Scientist: The target is a YolD-like family protein from Halanaerobiaceae: MLKDRGNKKWTGLMLTEHRKALRKIWEHRNDIDKPVLDEQQLERLDILIKEAIRDQFKVKMVYYDQRRLYELEGKVSIKGSSLYLDNKSLDKDNIIDLVLI

The starting nanobody, numbered sequentially along its chain, is: QVQLQESGGGLVQSGGSLRLSCAASRNTEEMILMGWYRQAPGNQRELVASINDGGSTNYVDSVKGRFTISRDIAENTVYLQMNSLNPEDTAVYYCKGLWGSGGSVRVYWGKGTQVTVSS

In silico complex, binder last:
Amino acid sequence: MLKDRGNKKWTGLMLTEHRKALRKIWEHRNDIDKPVLDEQQLERLDILIKEAIRDQFKVKMVYYDQRRLYELEGKVSIKGSSLYLDNKSLDKDNIIDLVLI
Amino acid sequence: QVQLQESGGGLVQSGGSLRLSCAASRNTEEMILMGWYRQAPGNQRELVASINDGGSTNYVDSVKGRFTISRDIAENTVYLQMNSLNPEDTAVYYCKGLWGSGGSVRVYWGKGTQVTVSS
């Protein structure tokens, strides 16, 4: 054997599957899993959110949405049971970090 | 634990100036934000000015351009320079601080200092 015949077919199949795998990795290269916060981190966020609402502080936050992290800025408020940044509804469980500004 | 001690209050004529100081007694936690609040008789306590650990400031509209909040990091002290005072500024002024270590946050209040502006 030259393995040319088996290698050509196998090489061609591997290159096709390899290109598909590389494209899939490239398309999701910036995706992350949601960060998991411990009990102290969650308590800190709760206090900071409450203080920001009470005194109408502007905040900068790190927010998880659809496998990505975003940096958002605005004022936090509550309408009913829902949390807002300015006029955008937020999921409190997706707030990763928050700074009062 | 952090203790906040205000000073610099007093009686001043309209148009005058005062400088309030708030010294934090302990530095085992890190400052997140400090601010000045005031309460006039019959009113709720309101935010006047705040400053965070990065130096960003916030002011209520009625004091913008007249009051300046600043900090001395080395002395662990926050100041409120109050210029062009008028009788409506008469209140007890309170220092408030948010301080923390790791994931914890604590809220501290001073005992207050009286500011009286006479006409």
């Amino acid at each position: 054997m030259l393995k040319d015949r088996g290698n050509k077919k196998w090489t061609g199949l591997m290159l096709t599957e390899h290109r598909k795998a590389l494209r899939k990795i490239w398309e999701h290269r910036n995706d992350i899993d949601k960060p998991v916060l411990d009990e102290q981190q969650l308590e800190r966020l709760d206090i900071l959110i409450k203080e920001a609402i009470r005194d109408q502080f502007k905040v900068k936050m790190v927010y998880y949405d659809q496998r990505r992290l975003y940096e958002l800025e605005g004022k936090v408020s509550i309408k009913g049971s829902s949390l807002y940044l300015d006029n955008k509804s937020l999921d409190k469980d997706n707030i990763i970090d928050l700074v009062l500004i | 634990q952090v203790q906040l001690q205000e000073s610099g209050g007093g009686l001043v004529q309209s148009g005058g100036s005062l400088r309030l100081s708030c010294a934090a007694s302990r530095n085992t936690e890190e400052m997140i934000l400090m601010g000045w609040y005031r309460q006039a008789p019959g009113n709720q306590r309101e935010l006047v000015a705040s400053i965070n650990d990065g130096g960003s400031t916030n002011y209520v509209d009625s004091v913008k351009g007249r009051f300046t909040i600043s900090r001395d990091i080395a002395e662990n002290t926050v100041y409120l320079q109050m210029n062009s005072l008028n009788p409506e500024d008469t209140a007890v002024y309170y220092c408030k601080g948010l301080w923390g270590s790791g994931g914890s946050v604590r809220v501290y209040w001073g005992k207050g200092t009286q500011v009286t502006v006479s006409s």

Colleague: All structures and binding effects here are predictions from modelled interfaces, not measurements.

Scientist: What happens if the nanobody has asparagine 52 to tyrosine and serine 56 to glutamine, both in CDR2?

Colleague: That mutant ranks far lower, with no reliable pose. Asn52 hydrogen-bonds to the backbone of target Leu100, while Ser56 grazes target Ile101. A bulky ring may not preserve that bond.

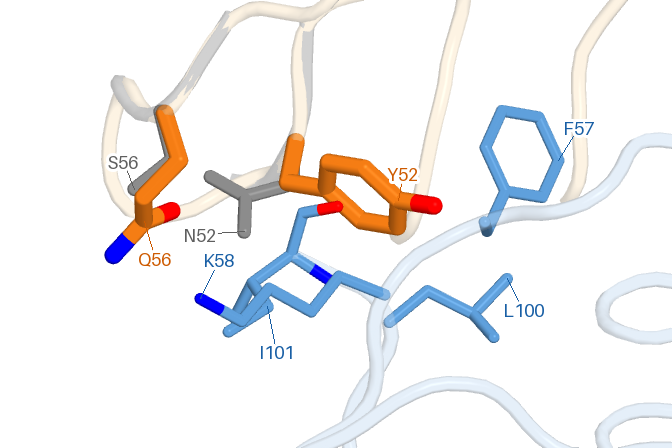
Tyr52 and Gln56 overlaid on the earlier pose near target Phe57, Leu100 and Ile101, with old side chains gray, new ones orange and target residues blue. Each close-up shows one of several predicted models, with close polar atoms joined by dashes; the discussion ignores those that don't recur across predictions.

Scientist: And leucine 98 to valine with valine 107 to leucine, in CDR3?

Colleague: Predicted binding is greatly reduced. Leu98 rests against target Glu51, which Val107 only brushes. The mutant's placement is uncertain, so even these conservative swaps may upset the fit.

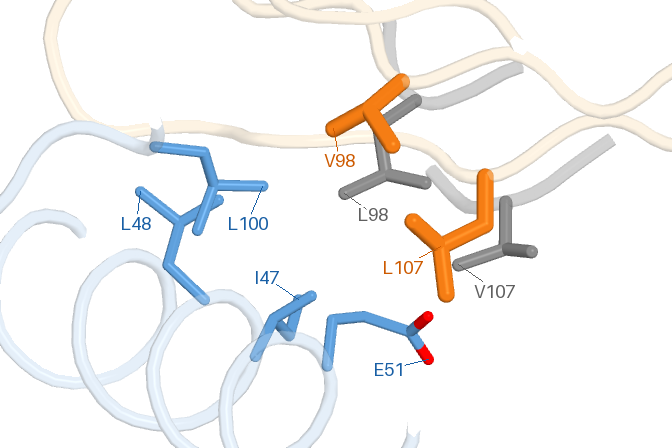
Val98 and Leu107 near target Leu48 and Glu51.

Scientist: Glycine 103 to tyrosine and serine 104 to proline?

Colleague: It ranks lower. Gly103 skims target Gln40 and Arg44, and Ser104 has no lasting contact. No dependable pose emerges; both mutations restrict the backbone, perhaps reshaping CDR3.

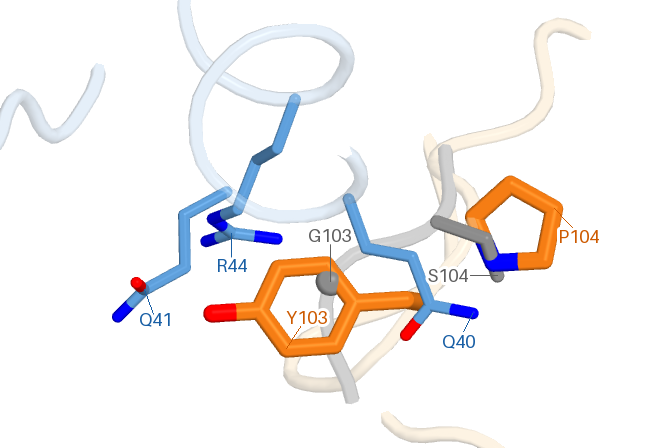
Tyr103 and Pro104 near target Gln40, Gln41 and Arg44.

Scientist: What about leucine 98 to arginine with glycine 103 to tryptophan?

Colleague: The modelled interaction gets weaker. Arginine could in principle pair with target Glu51, but it replaces Leu98's packing, and no trustworthy pose shows either new side chain finding a partner.

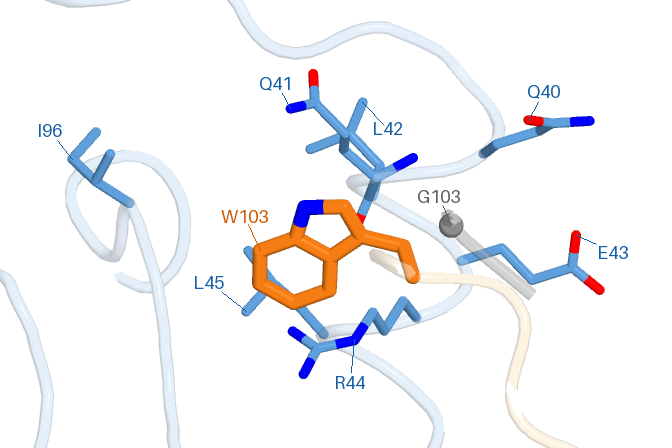
Trp103 overlaid on the earlier pose near target Gln40, Gln41 and Arg44.

Scientist: Serine 56 to glycine and leucine 98 to phenylalanine?

Colleague: The pair is predicted to be very damaging, leaving the pose unresolved. Phenylalanine keeps position 98 hydrophobic, so leucine's shape against target Glu51 may matter, though glycine could also loosen CDR2.

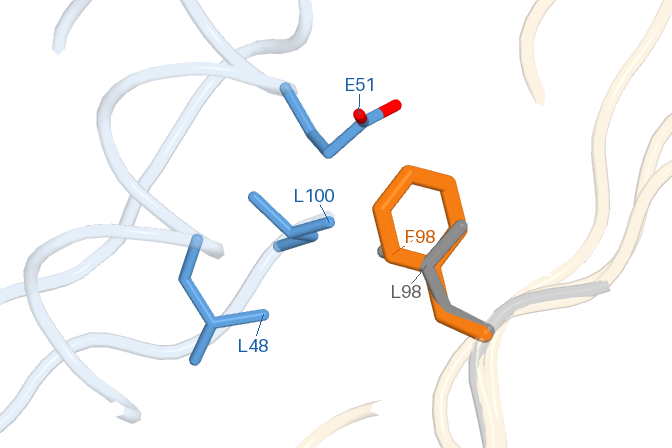
Phe98 overlaid on the earlier pose near target Leu48, Glu51 and Leu100.

Scientist: Asparagine 52 to glycine with leucine 98 to alanine?

Colleague: This ranks much lower, without a settled pose. It removes the amide that bonds to target Leu100 and most of the side chain touching target Glu51. Either loss could be responsible.

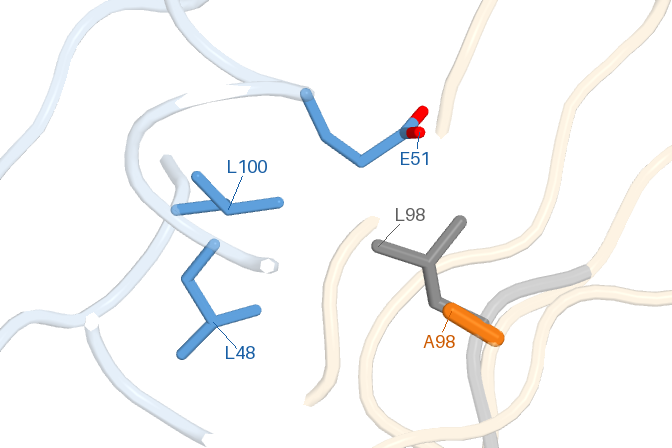
Ala98 overlaid on the earlier pose near target Leu48, Glu51 and Leu100.

Scientist: How about serine 50 to threonine and lysine 96 to asparagine?

Colleague: Predicted binding falls sharply, and the placement is unclear. Ser50 sits against target Phe57. Lys96, although near the like-charged target Arg54, forms salt bridges with target Glu51 and Asp55, which neutral asparagine cannot make.

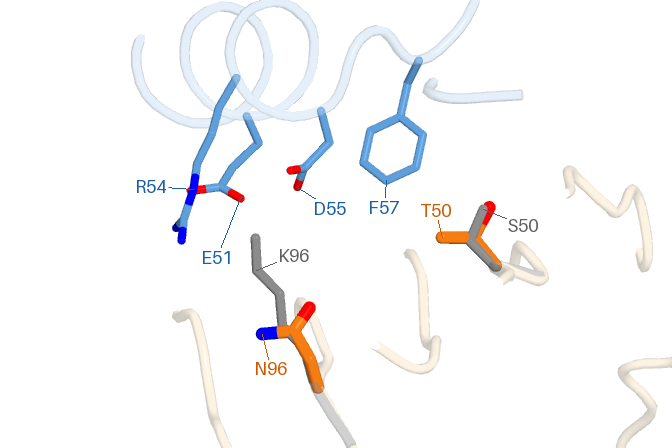
Thr50 and Asn96 overlaid on the earlier pose near target Glu51, Asp55 and Phe57.

Scientist: Serine 56 to methionine with valine 105 to tyrosine?

Colleague: The modelled interaction gets much weaker. Val105 nestles against Arg44, Ile47 and Leu48 on a target helix. Tyrosine may be too large there, but no reliable pose confirms it, and Met56 adds bulk too.

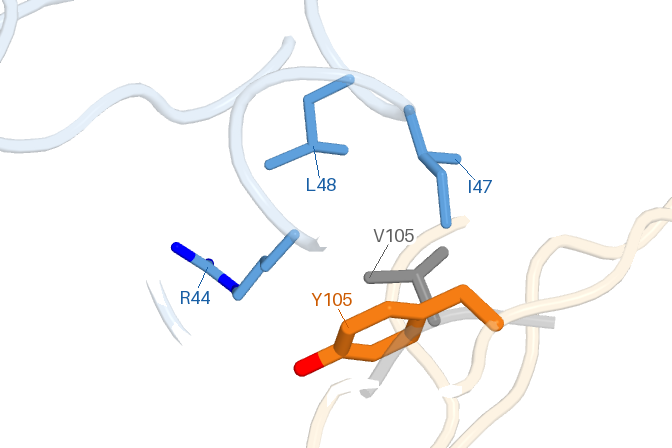
Tyr105 near target Arg44, Ile47 and Leu48.

Scientist: Aspartate 53 to alanine, in CDR2, with glycine 103 to tyrosine?

Colleague: This ranks far higher and becomes the current lead. Position 53 has no steady contact before or after, and Tyr103 adds only a light touch on target Gln41 to those on Gln40 and Arg44. Elsewhere the interface shifts. Nanobody Leu33 gains target Asp55 and loses Leu100, framework Leu47 moves from target Phe57 to Asp55 and Gln56, and Asn52 loses its bond to Leu100.

Removing a negative charge may help near an acidic surface, but the contacts don't clearly explain the gain. Tyr103 ranks lower when paired with Pro104, so context matters.

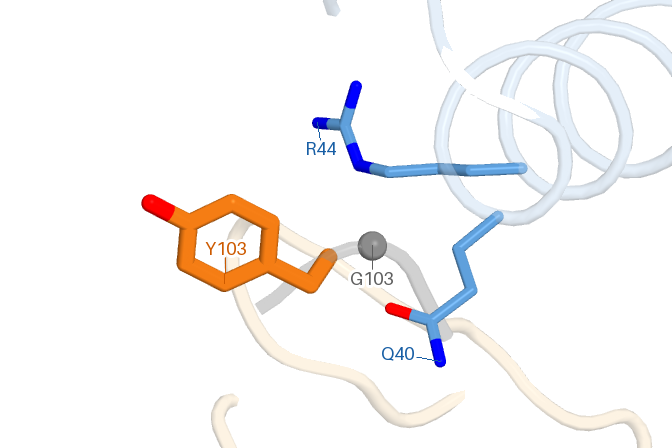
Tyr103 near target Gln40 and Arg44.

Scientist: On that lead, serine 56 to asparagine and valine 107 to isoleucine?

Colleague: Predicted binding is strongly reduced. Ser56 now lies against target Phe57, whereas Asn56 only grazes Ile101. Ile107 keeps valine's contact with target Glu51. Leu33 trades target Asp55 for Leu100, Leu47 loses Gln56, and Ser50 loses a hydrogen bond to Asp55, suggesting a looser grip there.

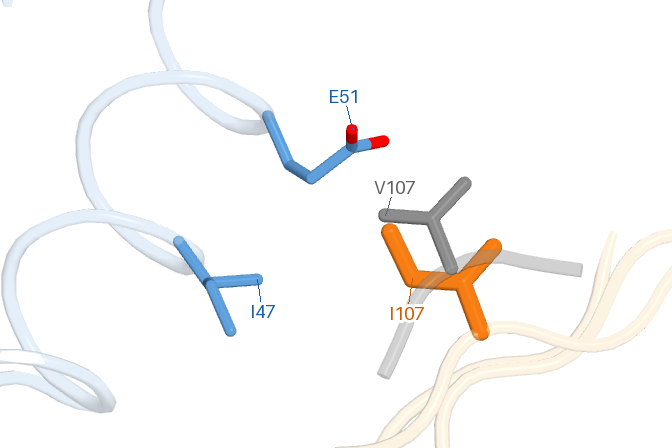
Ile107 near target Ile47 and Glu51.

Scientist: Asparagine 58 to phenylalanine with valine 105 to glutamate?

Colleague: They are predicted to be highly damaging, with no credible pose. CDR2's Asn58 hydrogen-bonds to the backbone of target Asp55 and Gln56, which a phenyl ring cannot do. Glu105 might pair with target Arg44, but brings charge to hydrophobic Ile47 and Leu48.

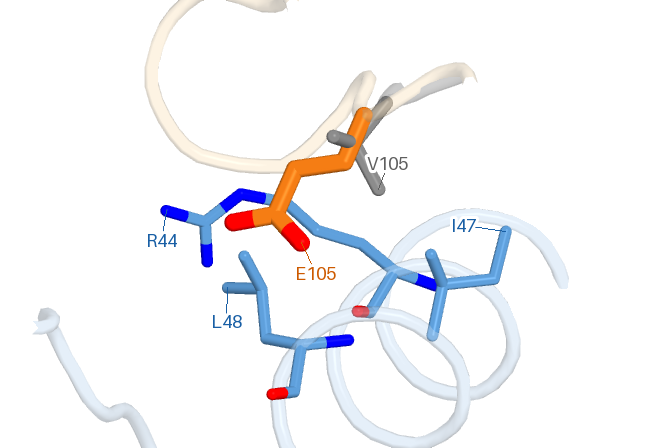
Glu105 overlaid on the earlier pose near target Arg44, Ile47 and Leu48.

Scientist: Isoleucine 51 to tryptophan and serine 101 to threonine?

Colleague: The mutant ranks far lower. Ile51 brushes target Phe57, and Ser101's backbone bonds to target Arg44; neither replacement keeps a steady contact. Leu33 also loses target Asp55, while Leu47's packing and Asn58's bond to target Gln56 disappear, so the disturbance seems to spread.

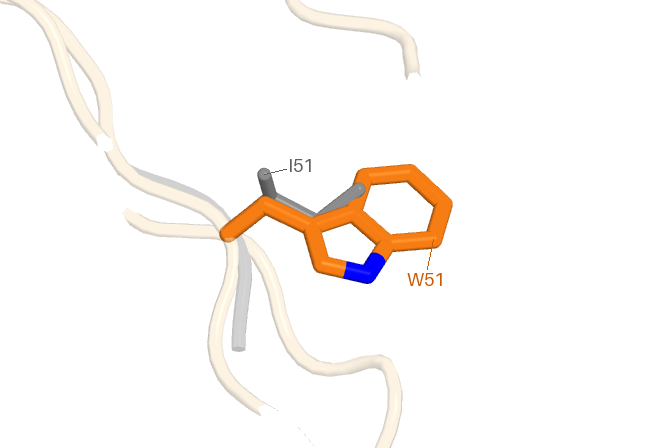
Trp51 with the old binder overlaid on the new pose, and no target residue close enough to draw.

Scientist: Isoleucine 32 to valine, in CDR1, with asparagine 52 to histidine?

Colleague: The modelled interaction weakens greatly. Position 32 moves from target Leu48 to Leu100. In the current lead, Asn52 touches target Phe57 and bonds to Ile101's backbone; His52 touches both without the bond. Leu33's contact and Ser50's bond with target Asp55 go too, as does Leu47's contact with Gln56.

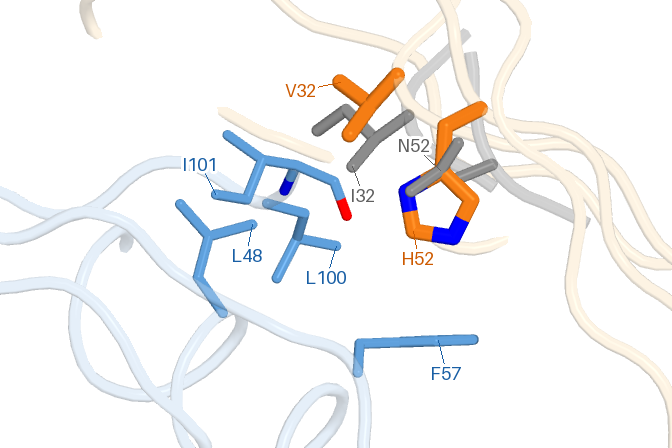
Val32 and His52 near target Leu48, Phe57, Leu100 and Ile101.

Scientist: Serine 50 to aspartate and glycine 102 to aspartate?

Colleague: Predicted binding drops steeply, and the pose is undetermined. Ser50 hydrogen-bonds to target Asp55, so a carboxylate there would probably be repelled. Gly102 only skims target Arg44.

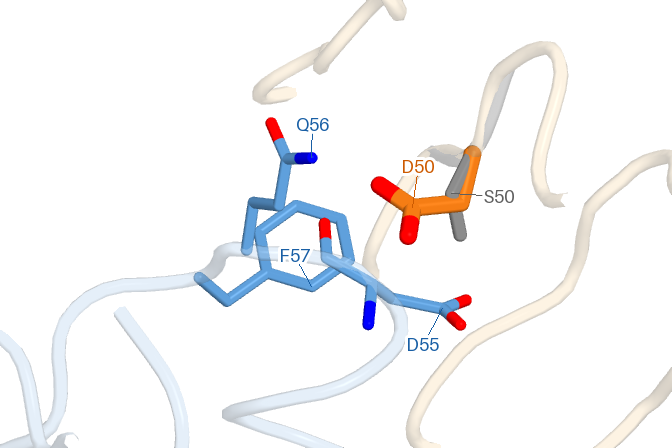
Asp50 overlaid on the earlier pose near target Asp55, Gln56 and Phe57.

Scientist: Isoleucine 32 to leucine with valine 105 to threonine?

Colleague: It ranks much lower and has no convincing pose. Ile32 and Val105 both meet target Leu48. Threonine has valine's shape, but its hydroxyl may suit that greasy patch poorly, while leucine changes the branching at 32.

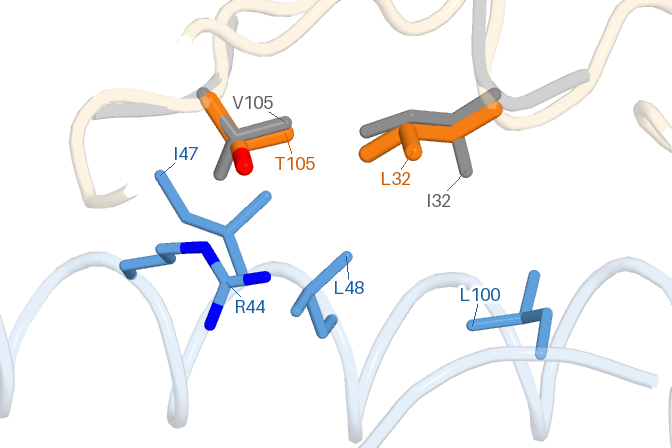
Leu32 and Thr105 overlaid on the earlier pose near target Ile47, Leu48 and Leu100.

Scientist: Leucine 33 to alanine and asparagine 52 to isoleucine?

Colleague: These are predicted to be severely damaging. Ala33 keeps target Phe57 but loses Asp55. Ile52 touches target Phe57, Leu100 and Ile101, without the backbone bond. Framework Tyr37 gains target Arg54, but Ser50 loses Asp55 and Ser56 loses Phe57. The extra hydrophobic contact apparently doesn't compensate.

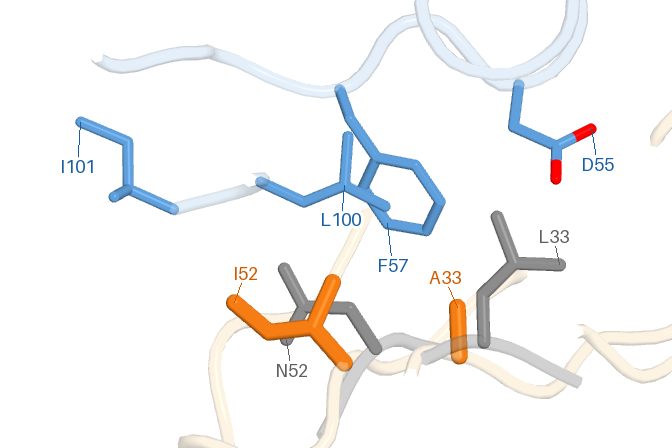
Ala33 and Ile52 near target Asp55, Phe57, Leu100 and Ile101.

Scientist: Asparagine 52 to valine with glycine 100 to serine?

Colleague: Predicted binding is much reduced, with placement uncertain. Valine's side chain cannot bond to target Ile101. Nanobody Gly100 has no steady contact, though its flexibility could matter to CDR3.

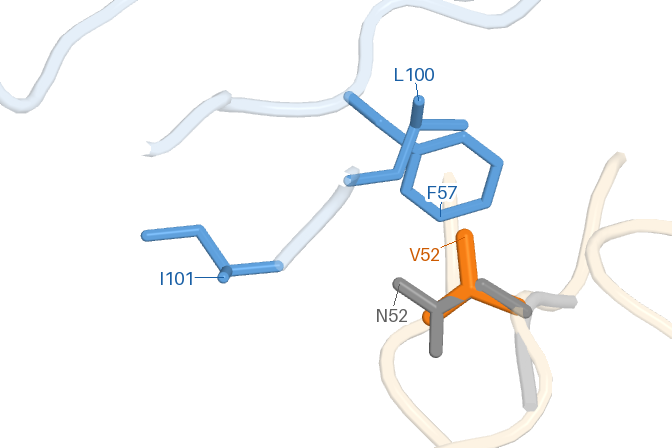
Val52 overlaid on the earlier pose near target Phe57, Leu100 and Ile101.

Scientist: Serine 104 to isoleucine and valine 105 to leucine?

Colleague: The modelled interaction gets stronger, making this the current lead. Position 104 exchanges a slight touch on target Arg44 for one on Gln40. Leu105 keeps valine's partners, target Arg44, Ile47 and Leu48. A longer aliphatic chain may fill that patch better, though Ile104 could contribute too.

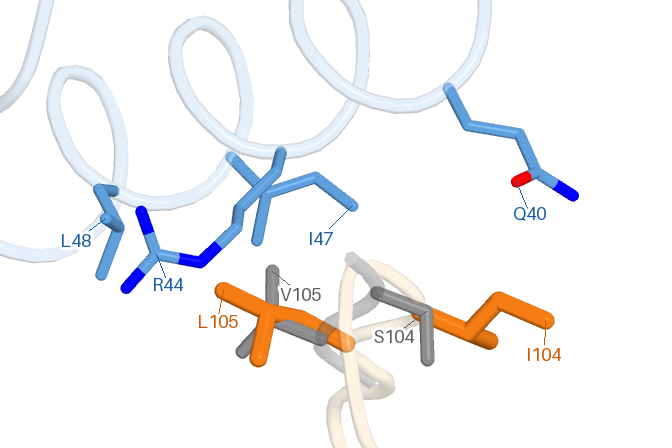
Ile104 and Leu105 near target Gln40, Arg44, Ile47 and Leu48.

Scientist: Isoleucine 32 to glutamate with serine 56 to asparagine?

Colleague: That ranks far lower, with no dependable pose. Ile32 now rests on target Leu100, an unlikely home for a charge, and Asn56 may disturb serine's fit against target Phe57.

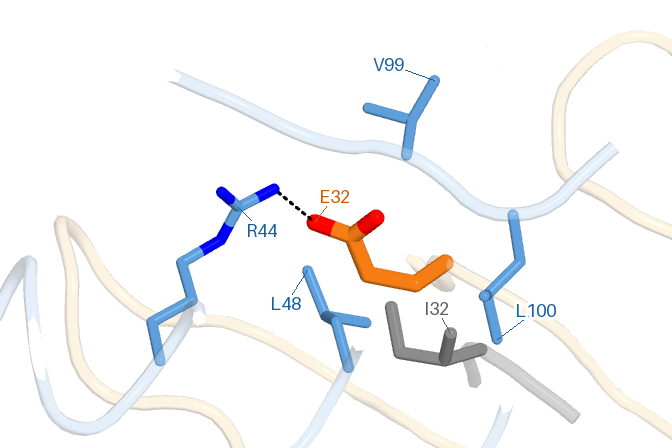
Glu32 near target Leu48, Val99 and Leu100.

Scientist: Which design is best overall?

Colleague: The one carrying Ala53, Tyr103, Ile104 and Leu105. It ranks far above the start, with a confidently predicted interface: QVQLQESGGGLVQSGGSLRLSCAASRNTEEMILMGWYRQAPGNQRELVASINAGGSTNYVDSVKGRFTISRDIAENTVYLQMNSLNPEDTAVYYCKGLWGSGYILRVYWGKGTQVTVSS

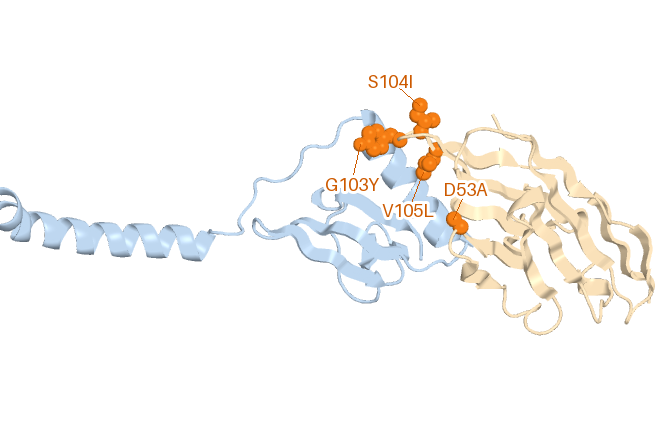
The final complex, target pale blue and binder pale orange, with changed side chains as orange spheres.

Scientist: So what does this target want from a binder?

Colleague: Along the target helix, the predictions favor aliphatic Leu105 against Arg44, Ile47 and Leu48, with Tyr103 against Gln40, Gln41 and Arg44 and hydrogen-bonded to Gln41. Target Glu51 and Asp55 take a positive charge from Lys96. Leu98 and Val107 lean on Glu51, while Tyr37 and Ser50 offer hydroxyls to Asp55.

Around target Phe57, they favor small serines at 50 and 56, and asparagines at 52 and 58 that bond to the target's backbone. Hydrophobic Ile32 and Leu33 cover target Leu100, and Leu47 meets Asp55 and Gln56.

They disfavor replacing Asn52, Ser56, Lys96 or Leu98, an acid at 32 or 50, and polar or aromatic residues at 105. Every mutant carries two mutations, so these single-position preferences remain inferences.